# A helical minibinder against MoaE

Our target is MoaE, a molybdenum cofactor biosynthesis protein from Methanomicrobia, and the sequence may cover just one domain of it.

Target sequence: MITKEDFSIDELVRKMKKPEMGAIVTFLGVVRGEGEIKGMNVEVYEKMAVDELEKLEREAREKFEVEAVEIVHREGSLKVGDNIVVILVGAKHRKEAFRACEYLIDELKERVPIWKKEV

The site takes in two stretches of the target. One runs from the strand residues Glu43 and Val44, through Tyr45 in a loop, to Met48, Glu52 and Lys55 in a helix. The other runs from the helical residues Glu107 to Arg111, through a loop at Val112 and Pro113, into a strand with Ile114 and Trp115.

We begin with a 93-residue minibinder that meets this surface with helices 1, 3 and 4.

Starting binder: DDVEELKRDLKILIRFFRKSLKRYERKVKKSNNQSIKDRFKVIAEAFKQLVKKLKEEDLDEEELEELGDKFEDLLFNRREFREELKEDEEERR

Predicted starting complex, target first:
Amino acid sequence: MITKEDFSIDELVRKMKKPEMGAIVTFLGVVRGEGEIKGMNVEVYEKMAVDELEKLEREAREKFEVEAVEIVHREGSLKVGDNIVVILVGAKHRKEAFRACEYLIDELKERVPIWKKEV
Amino acid sequence: DDVEELKRDLKILIRFFRKSLKRYERKVKKSNNQSIKDRFKVIAEAFKQLVKKLKEEDLDEEELEELGDKFEDLLFNRREFREELKEDEEERR
């Protein structure tokens, strides 16, 4: 999902939980402060980005033994400390959840047309 | 305006793609495999031609959509090249 809105990890985890899940792995990306950097502008080729995110979610479920995948990436003007992206993976066992999450982080960076510029 | 919106989206894609090509170029310079170097040149030249077409022509909506499809094809070729480049790096170590 591509959105300008901030997200709540607690709400996303609550919605994802099911009795068969023994683990939910969460990756949270945030805007880092460095020197005079005050924030980040995030531009997205939204149509292609949405399509690629859906493909990545499907691929993760096909390649790994996972129960649920959720990806939320923000766009627009963000400040230092703001959330940028969250990836949640729910699975029966933690090893598959971690492996799928790492796959999604790496593939998102390589495939999803998102341009970030520090301000 | 649909034409200007398509142009904006393609510019985002071009910035994204150009950054990845610079990253791959640095890895390609370390390779002793001429096939890897040749394939990178093909991808880089195709990218240059698509960017040139966007800059030099006054494209209508249909032409911009076709150009977007060609960029998508090039992204797929880059993904395949990414795997070949990884194998080349592993063989050199």

Nothing here is measured in a lab: the structures are computed, and every effect is judged from a prediction of the interface. Each trial makes substitutions in the best binder so far, which we call the template, and is compared with it.

## Helix 1 and a distant loop

Trial 1 puts lysine in place of Arg15, in helix 1, and the binder is predicted to bind better. Both side chains form a salt bridge with the target's Glu43 and rest against its Trp115. A long, positively charged side chain suits that pairing of acid and aromatic ring, but the contacts don't say why lysine does better. Lys15 enters the template.

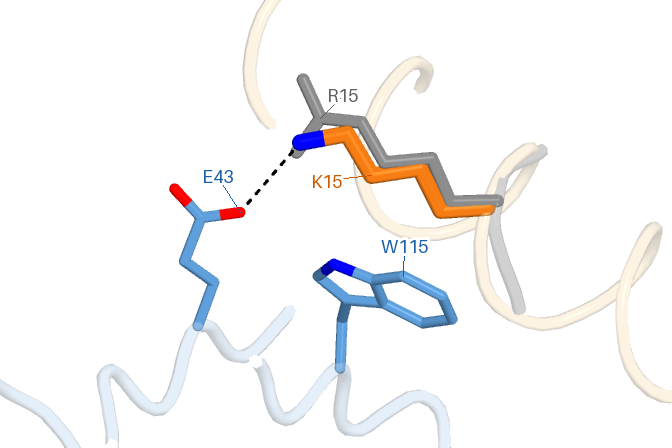
Lysine in place of Arg15 beside the target's Glu43 and Trp115, with the old side chain gray, the new one orange and target residues blue. In every panel, a dashed line is a polar contact in that particular model; the discussion ignores those that don't recur across predictions.

Trial 2 has glutamine in place of Glu57, and the ranking is about the same. Neither version of this loop residue is in steady contact with the target, so its charge probably matters little. The template stays as it is.

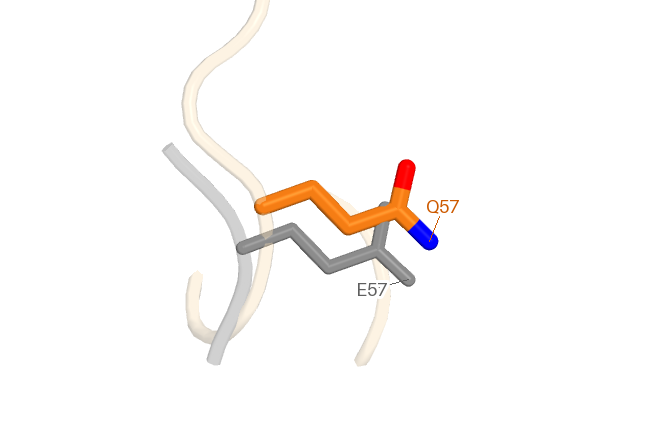
Glutamine in place of Glu57, with no target residue near enough to draw.

## Around the target's Tyr45 and Met48

Trial 3 combines histidine in place of Asp9, leucine in place of Tyr24 and glycine in place of Arg79. It comes out behind in the prediction. His9 lies against the target's Tyr45, as the aspartate does. Leucine cannot make the hydrogen bond from Tyr24 to the target's Glu110, and glycine gives up contact with the target's Arg111. That ends a pairing of like charges, but glycine also tends to loosen a helix. Either loss could be responsible, and we keep none of the three.

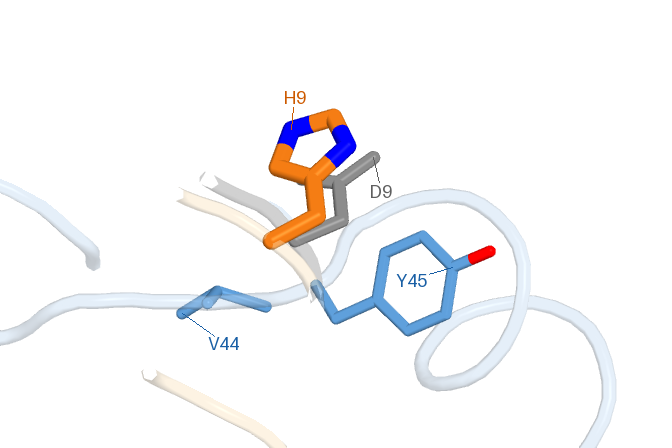
Histidine in place of Asp9, with the target's Val44 and Tyr45.

Trial 4 brings asparagine in place of Asp9, aspartate in place of Lys19 and valine in place of Glu72, a set that ranks better. Asn9 keeps the contact with the target's Tyr45. Asp19 and Val72 only graze the target's Trp115 and Met48, where their longer predecessors pack. Removing charges beside tyrosine and methionine may help, though the contacts offer no clear explanation. All three are carried forward.

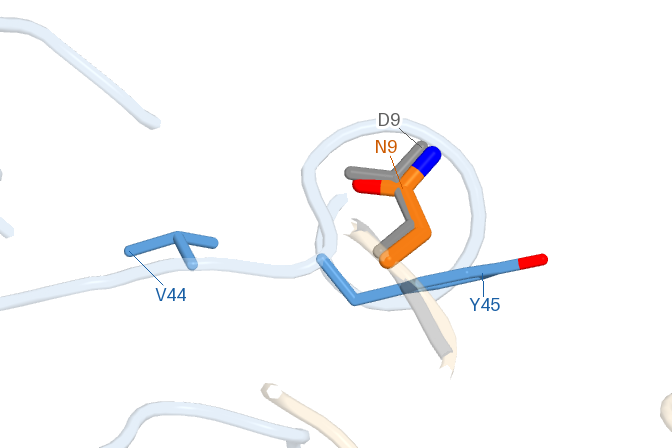
Asparagine in place of Asp9, with the target's Val44 and Tyr45.

In trial 5 we have lysine in place of Arg26, leucine in place of Gly68, arginine in place of Phe76 and alanine in place of Glu91. Together they are predicted to be advantageous. Only Leu68, in helix 3, gains a steady contact, setting its hydrophobic side chain against the target's Tyr45. Leucine also favors a helix more than glycine does, making it a plausible contributor, though it isn't tested alone. All four join the template.

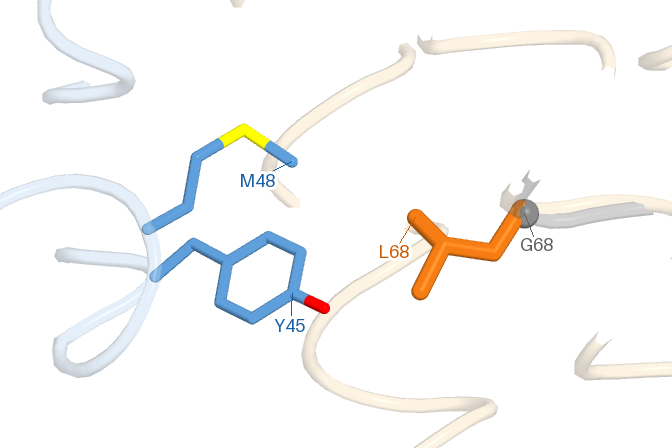
Leucine in place of Gly68, with the target's Tyr45 and Met48.

Trial 6 uses lysine in place of Asp2, valine in place of Ile12 and lysine in place of Glu83, and is predicted to be tolerated, with no real change. Positions 2 and 83 have no lasting hold on the target. The smaller Val12 still packs on the target's Glu43 and Val44 but no longer reaches Tyr45. The template is unchanged.

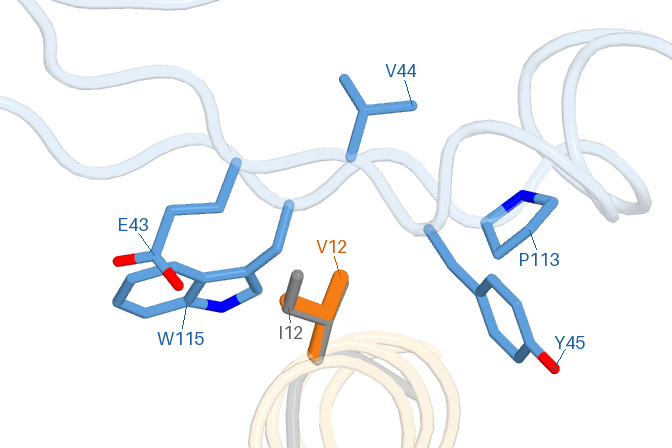
Valine in place of Ile12, with the target's Glu43, Val44, Tyr45, Pro113 and Trp115.

## The target's Glu110 and the middle of the site

Trial 7 introduces valine in place of Ser20, lysine in place of Tyr24 and lysine in place of Arg39. The prediction puts it ahead. Lys24 replaces a hydrogen bond to the target's Glu110 with a salt bridge, a natural match for an acid. Val20 brushes the target's Lys109 and Glu110, while Lys39, in helix 2, has no steady partner. Nearby, the binder's Phe16 extends its packing to those same two residues, and its Arg23 gains a hydrogen bond to the backbone of Lys109. The gain may be shared among these changes, and we keep all three substitutions.

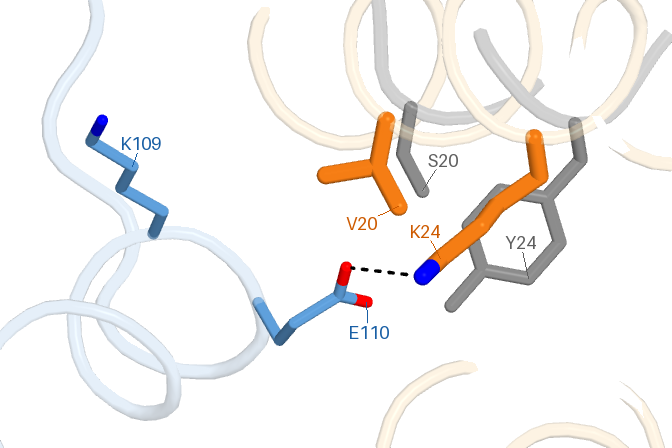
Lysine in place of Tyr24 and valine in place of Ser20, with the target's Lys109 and Glu110.

Trial 8 takes glutamate in place of Ile12, tyrosine in place of Val72 and proline in place of Arg78. It ranks far worse, and the prediction cannot settle on a reliable binding position. We can reason only from the template, where Ile12 covers the target's Glu43 to Tyr45, Val72 now packs on its Met48, and Arg78 holds its Glu110. An acid beside Glu43, a bulky ring at Met48 and a proline in helix 4 could each be disruptive. The set is dropped.

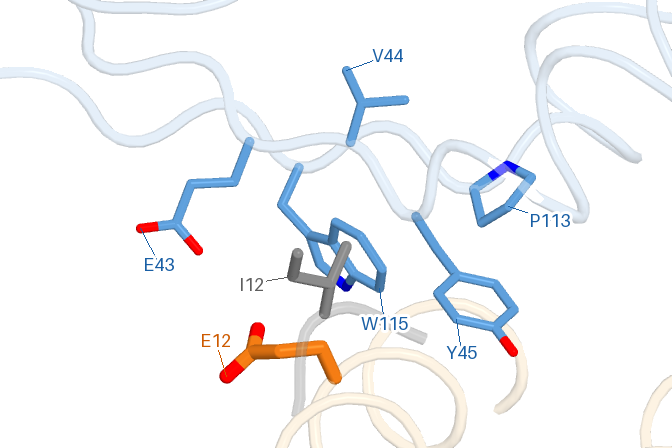
Glutamate in place of Ile12, with the target's Glu43, Val44, Tyr45, Pro113 and Trp115.

With leucine in place of Arg8, isoleucine in place of Val20 and tyrosine in place of Lys24, trial 9 is predicted to bind worse. Leu8 loses a faint touch on the target's Val44, and Ile20 packs against its Glu110. Tyr24 trades the salt bridge to Glu110 back for a hydrogen bond. The binder's Arg23 picks up a salt bridge there but loses its backbone bond to the target's Lys109. This fits a preference for lysine at position 24 without proving it, and the template stands.

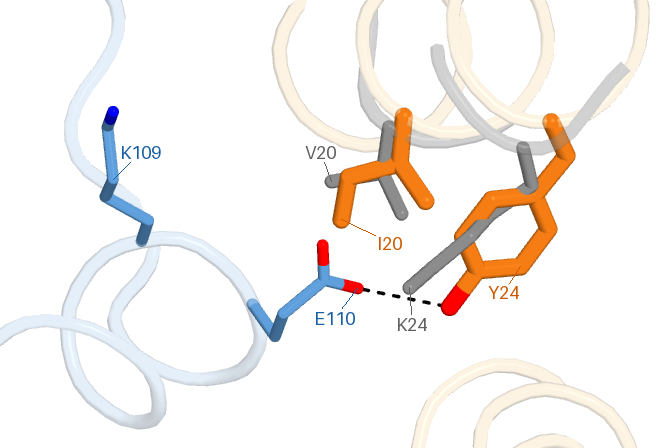
Isoleucine in place of Val20 and tyrosine in place of Lys24, with the target's Lys109 and Glu110.

Trial 10 places lysine in place of Leu13, threonine in place of Phe16 and histidine in place of Arg82. It falls far behind in the prediction, and the binder docks differently. Lys13 leaves the target's Tyr45 for its Glu43 and Trp115. Where Phe16 spans the target's Lys109 to Pro113, the small Thr16 meets only Trp115. His82 hydrogen-bonds to the target's Glu107, replacing salt bridges to Glu107 and Glu110. Losing hydrophobic anchors and charge pairs together probably unseats the binder. Nothing is kept.

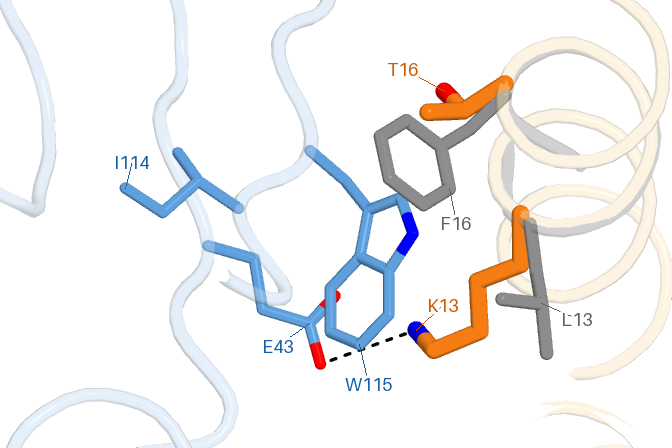
Threonine in place of Phe16 and lysine in place of Leu13, with the old binder laid onto the new pose beside the target's Glu43, Ile114 and Trp115.

Trial 11 makes one substitution, tyrosine in place of Arg82, and it is expected to hurt. From helix 4, the arginine bridges the target's Glu107 and Glu110, whereas tyrosine hardly reaches Glu110. The binder's Arg23 and Arg79 find new salt bridges, evidently without making up the difference. Because this substitution stands alone, it is good evidence that the acidic patch favors a positive partner here. Arg82 stays.

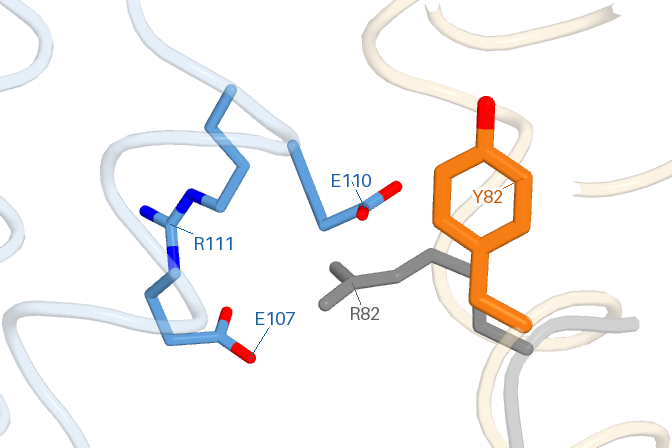
Tyrosine in place of Arg82, with the target's Glu107, Glu110 and Arg111.

## Helix 1 across both stretches, and helix 2 behind it

Trial 12 has isoleucine in place of Asn9, tyrosine in place of Leu13 and histidine in place of Lys24, and is predicted to bind much worse. Ile9 still meets the target's Tyr45, but the larger Tyr13 lies on its Met48 and Pro113 instead. The binder's Ile12 and Leu68 lose Tyr45, and its Val72 loses Met48, as though the new ring pushes the surfaces apart. His24 also gives up the salt bridge to the target's Glu110. We keep the template.

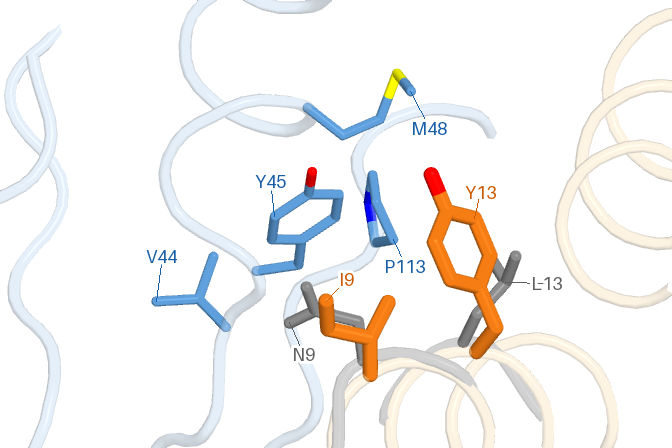
Tyrosine in place of Leu13 and isoleucine in place of Asn9, with the target's Val44, Tyr45, Met48 and Pro113.

Trial 13, with glutamine in place of Phe16, isoleucine in place of Leu68 and valine in place of Arg78, ranks worse. Gln16 hydrogen-bonds to the backbone of the target's Lys109 and Glu110 and packs along Val112 to Ile114, so it remains well engaged. Ile68, however, only skims the target's Tyr45 and Met48, and Val78 loses both the salt bridge and the backbone bond to Glu110. The binder's Arg76, which in the template now pairs with the target's Glu52, lets go too. The new bonds apparently cannot offset the losses, and the set is discarded.

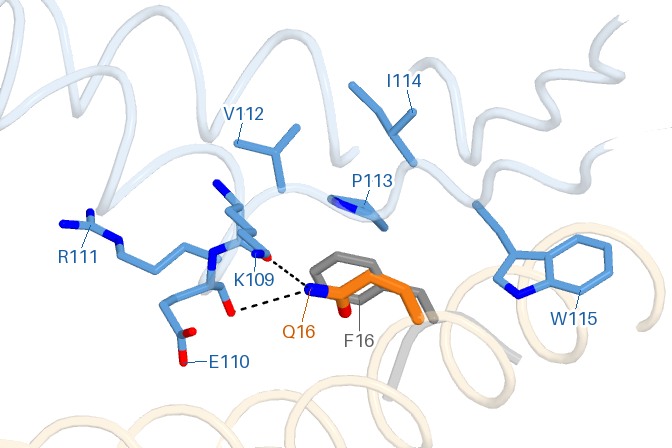
Glutamine in place of Phe16, with the target's residues from Lys109 through Trp115.

Trial 14 tries lysine in place of Gln34, and the prediction comes out about level. This helix 2 position has no steady contact with the target either way, so the added charge has no evident partner. Gln34 remains.

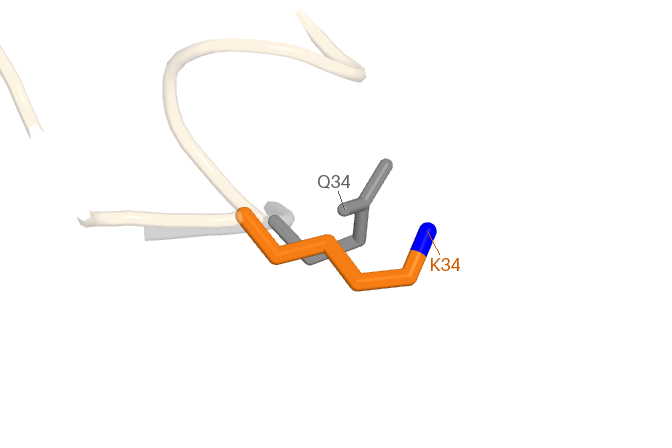
Lysine in place of Gln34, with no target residue close enough to show.

Trial 15 combines asparagine in place of Ile12, alanine in place of Asp19 and methionine in place of Leu75. The combination is predicted to be very damaging. Polar Asn12 retains the target's Glu43 but loses Val44 and Tyr45. Alanine cannot make the hydrogen bond that Asp19 forms with the target's Trp115 in the current template. Met75 packs more fully on the target's Met48, but that seems a poor exchange for two losses along helix 1. None is carried forward.

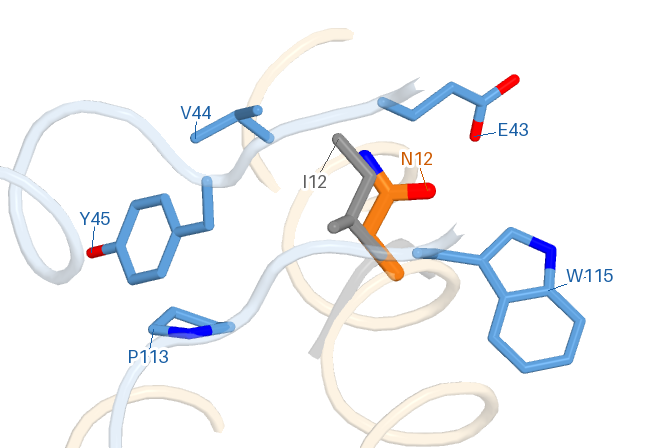
Asparagine in place of Ile12, with the target's Glu43, Val44, Tyr45, Pro113 and Trp115.

Trial 16 shortens four side chains, with alanine in place of Arg8, serine in place of Asn9, valine in place of Ile12 and alanine in place of Arg78. It is predicted to bind worse. Ala8 loses a light contact with the target's Val44, Ser9 keeps its Tyr45, and Val12 again falls short of that ring. Ala78 releases the target's Glu110, and the binder's Val72 and Arg76 lose their partners. Since Val12 is tolerated in trial 6, the missing Arg78 is a likelier cause, though it isn't isolated. The template holds.

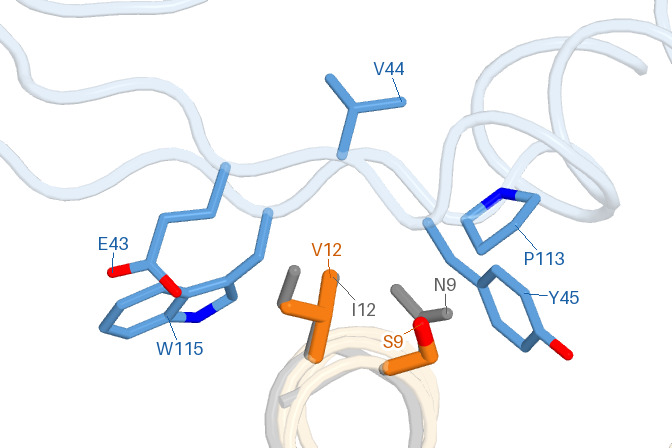
Valine in place of Ile12 and serine in place of Asn9, with the target's Glu43, Val44, Tyr45, Pro113 and Trp115.

For trial 17, alanine in place of Gln49 leaves the ranking essentially unchanged. Neither side chain at this helix 2 position engages the target, which probably explains the indifference. We retain the glutamine.

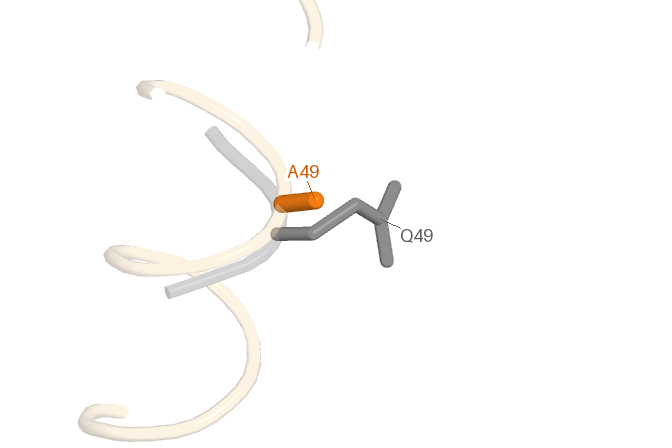
Alanine in place of Gln49, with no target residue within drawing range.

Trial 18 brings methionine in place of Ile12, histidine in place of Phe16 and tyrosine in place of Arg82, and ranks much worse. Met12 reaches further than isoleucine, adding the target's Pro113, Ile114 and Trp115. His16 hydrogen-bonds to the backbone of the target's Glu110 but packs only on Pro113. Tyr82 again forfeits its salt bridges, and the binder's Arg78 loses its own. The drop exceeds that for Tyr82 alone, suggesting a further cost at position 12, position 16 or both. The set is left behind.

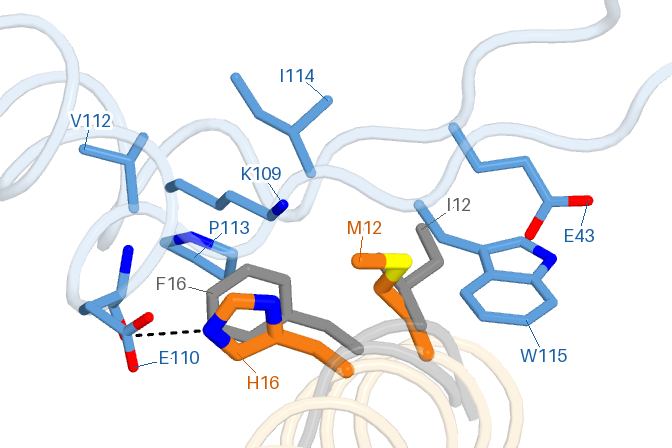
Histidine in place of Phe16 and methionine in place of Ile12, with the target's Glu43, Lys109, Glu110 and Val112 through Trp115.

## Helix 3 beside the target's Met48 and Glu52

Trial 19 has asparagine in place of Asp19, valine in place of Leu68, serine in place of Val72 and histidine in place of Arg76. It comes out behind in the prediction. Asn19 rests on the target's Trp115 without the hydrogen bond. Val68 keeps contact with the target's Tyr45, though the binder's Ile12 loses it, and polar Ser72 makes only glancing contact with Met48 and Glu52. His76 avoids the like charge of the target's Lys55 but reduces the salt bridge with Glu52 to a hydrogen bond. Several weakened contacts may add up, and the template is retained.

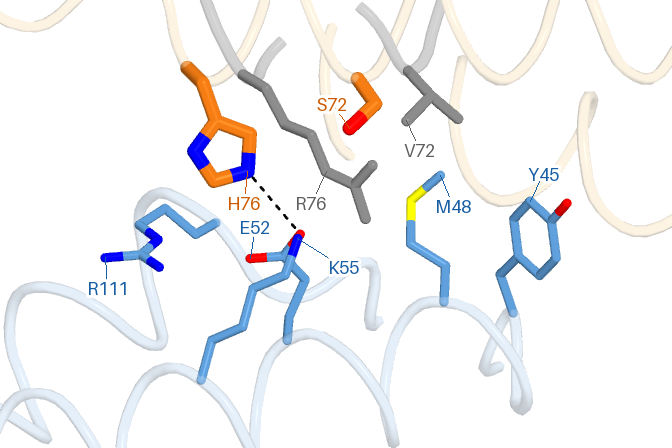
Histidine in place of Arg76 and serine in place of Val72, with the target's Tyr45, Met48, Glu52, Lys55 and Arg111.

## What the target asks of a binder

The best design is the template from trial 7, which carries the substitutions of trials 1, 4, 5 and 7. It ranks far better than the start, and its interface is predicted with confidence.

Final binder: DDVEELKRNLKILIKFFRDVLKRKEKKVKKSNNQSIKDKFKVIAEAFKQLVKKLKEEDLDEEELEELLDKFVDLLRNRREFREELKEDEEARR

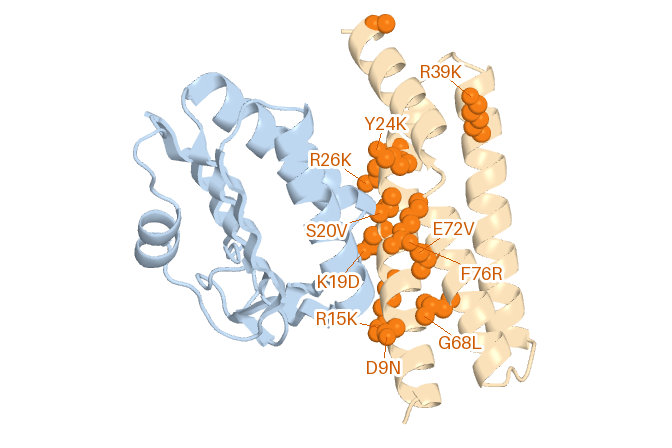
The final complex, with the target pale blue, the binder pale orange and the side chains that differ from the start as orange spheres.

The predictions favor a hydrophobic middle. The binder's Phe16 lies across the target's Lys109 to Pro113, its Ile12 covers Glu43 to Tyr45, its Leu13 and Leu68 join Asn9 against Tyr45, and its Val72 meets Met48. Valine appears tolerable at position 12.

Around that middle, they favor long, positive side chains facing the target's acids: Lys15 for Glu43, Arg76 for Glu52, Lys24 and Arg78 for Glu110, and Arg82 for both Glu107 and Glu110. Hydrogen bonds from the binder's Asp19 to Trp115 and from its Arg23 to the Lys109 backbone complete the rim. Of these preferences, only lysine over arginine at 15 and arginine over tyrosine at 82 rest on single substitutions.

The predictions disfavor designs that put polar residues at 12 or 16, lysine or tyrosine at 13, or uncharged residues at 24, 78 or 82, though most of that evidence comes from combinations. Single substitutions away from the interface make little difference. Above all, the predictions favor keeping the central packing intact while giving the target's acids, especially Glu110, positive partners.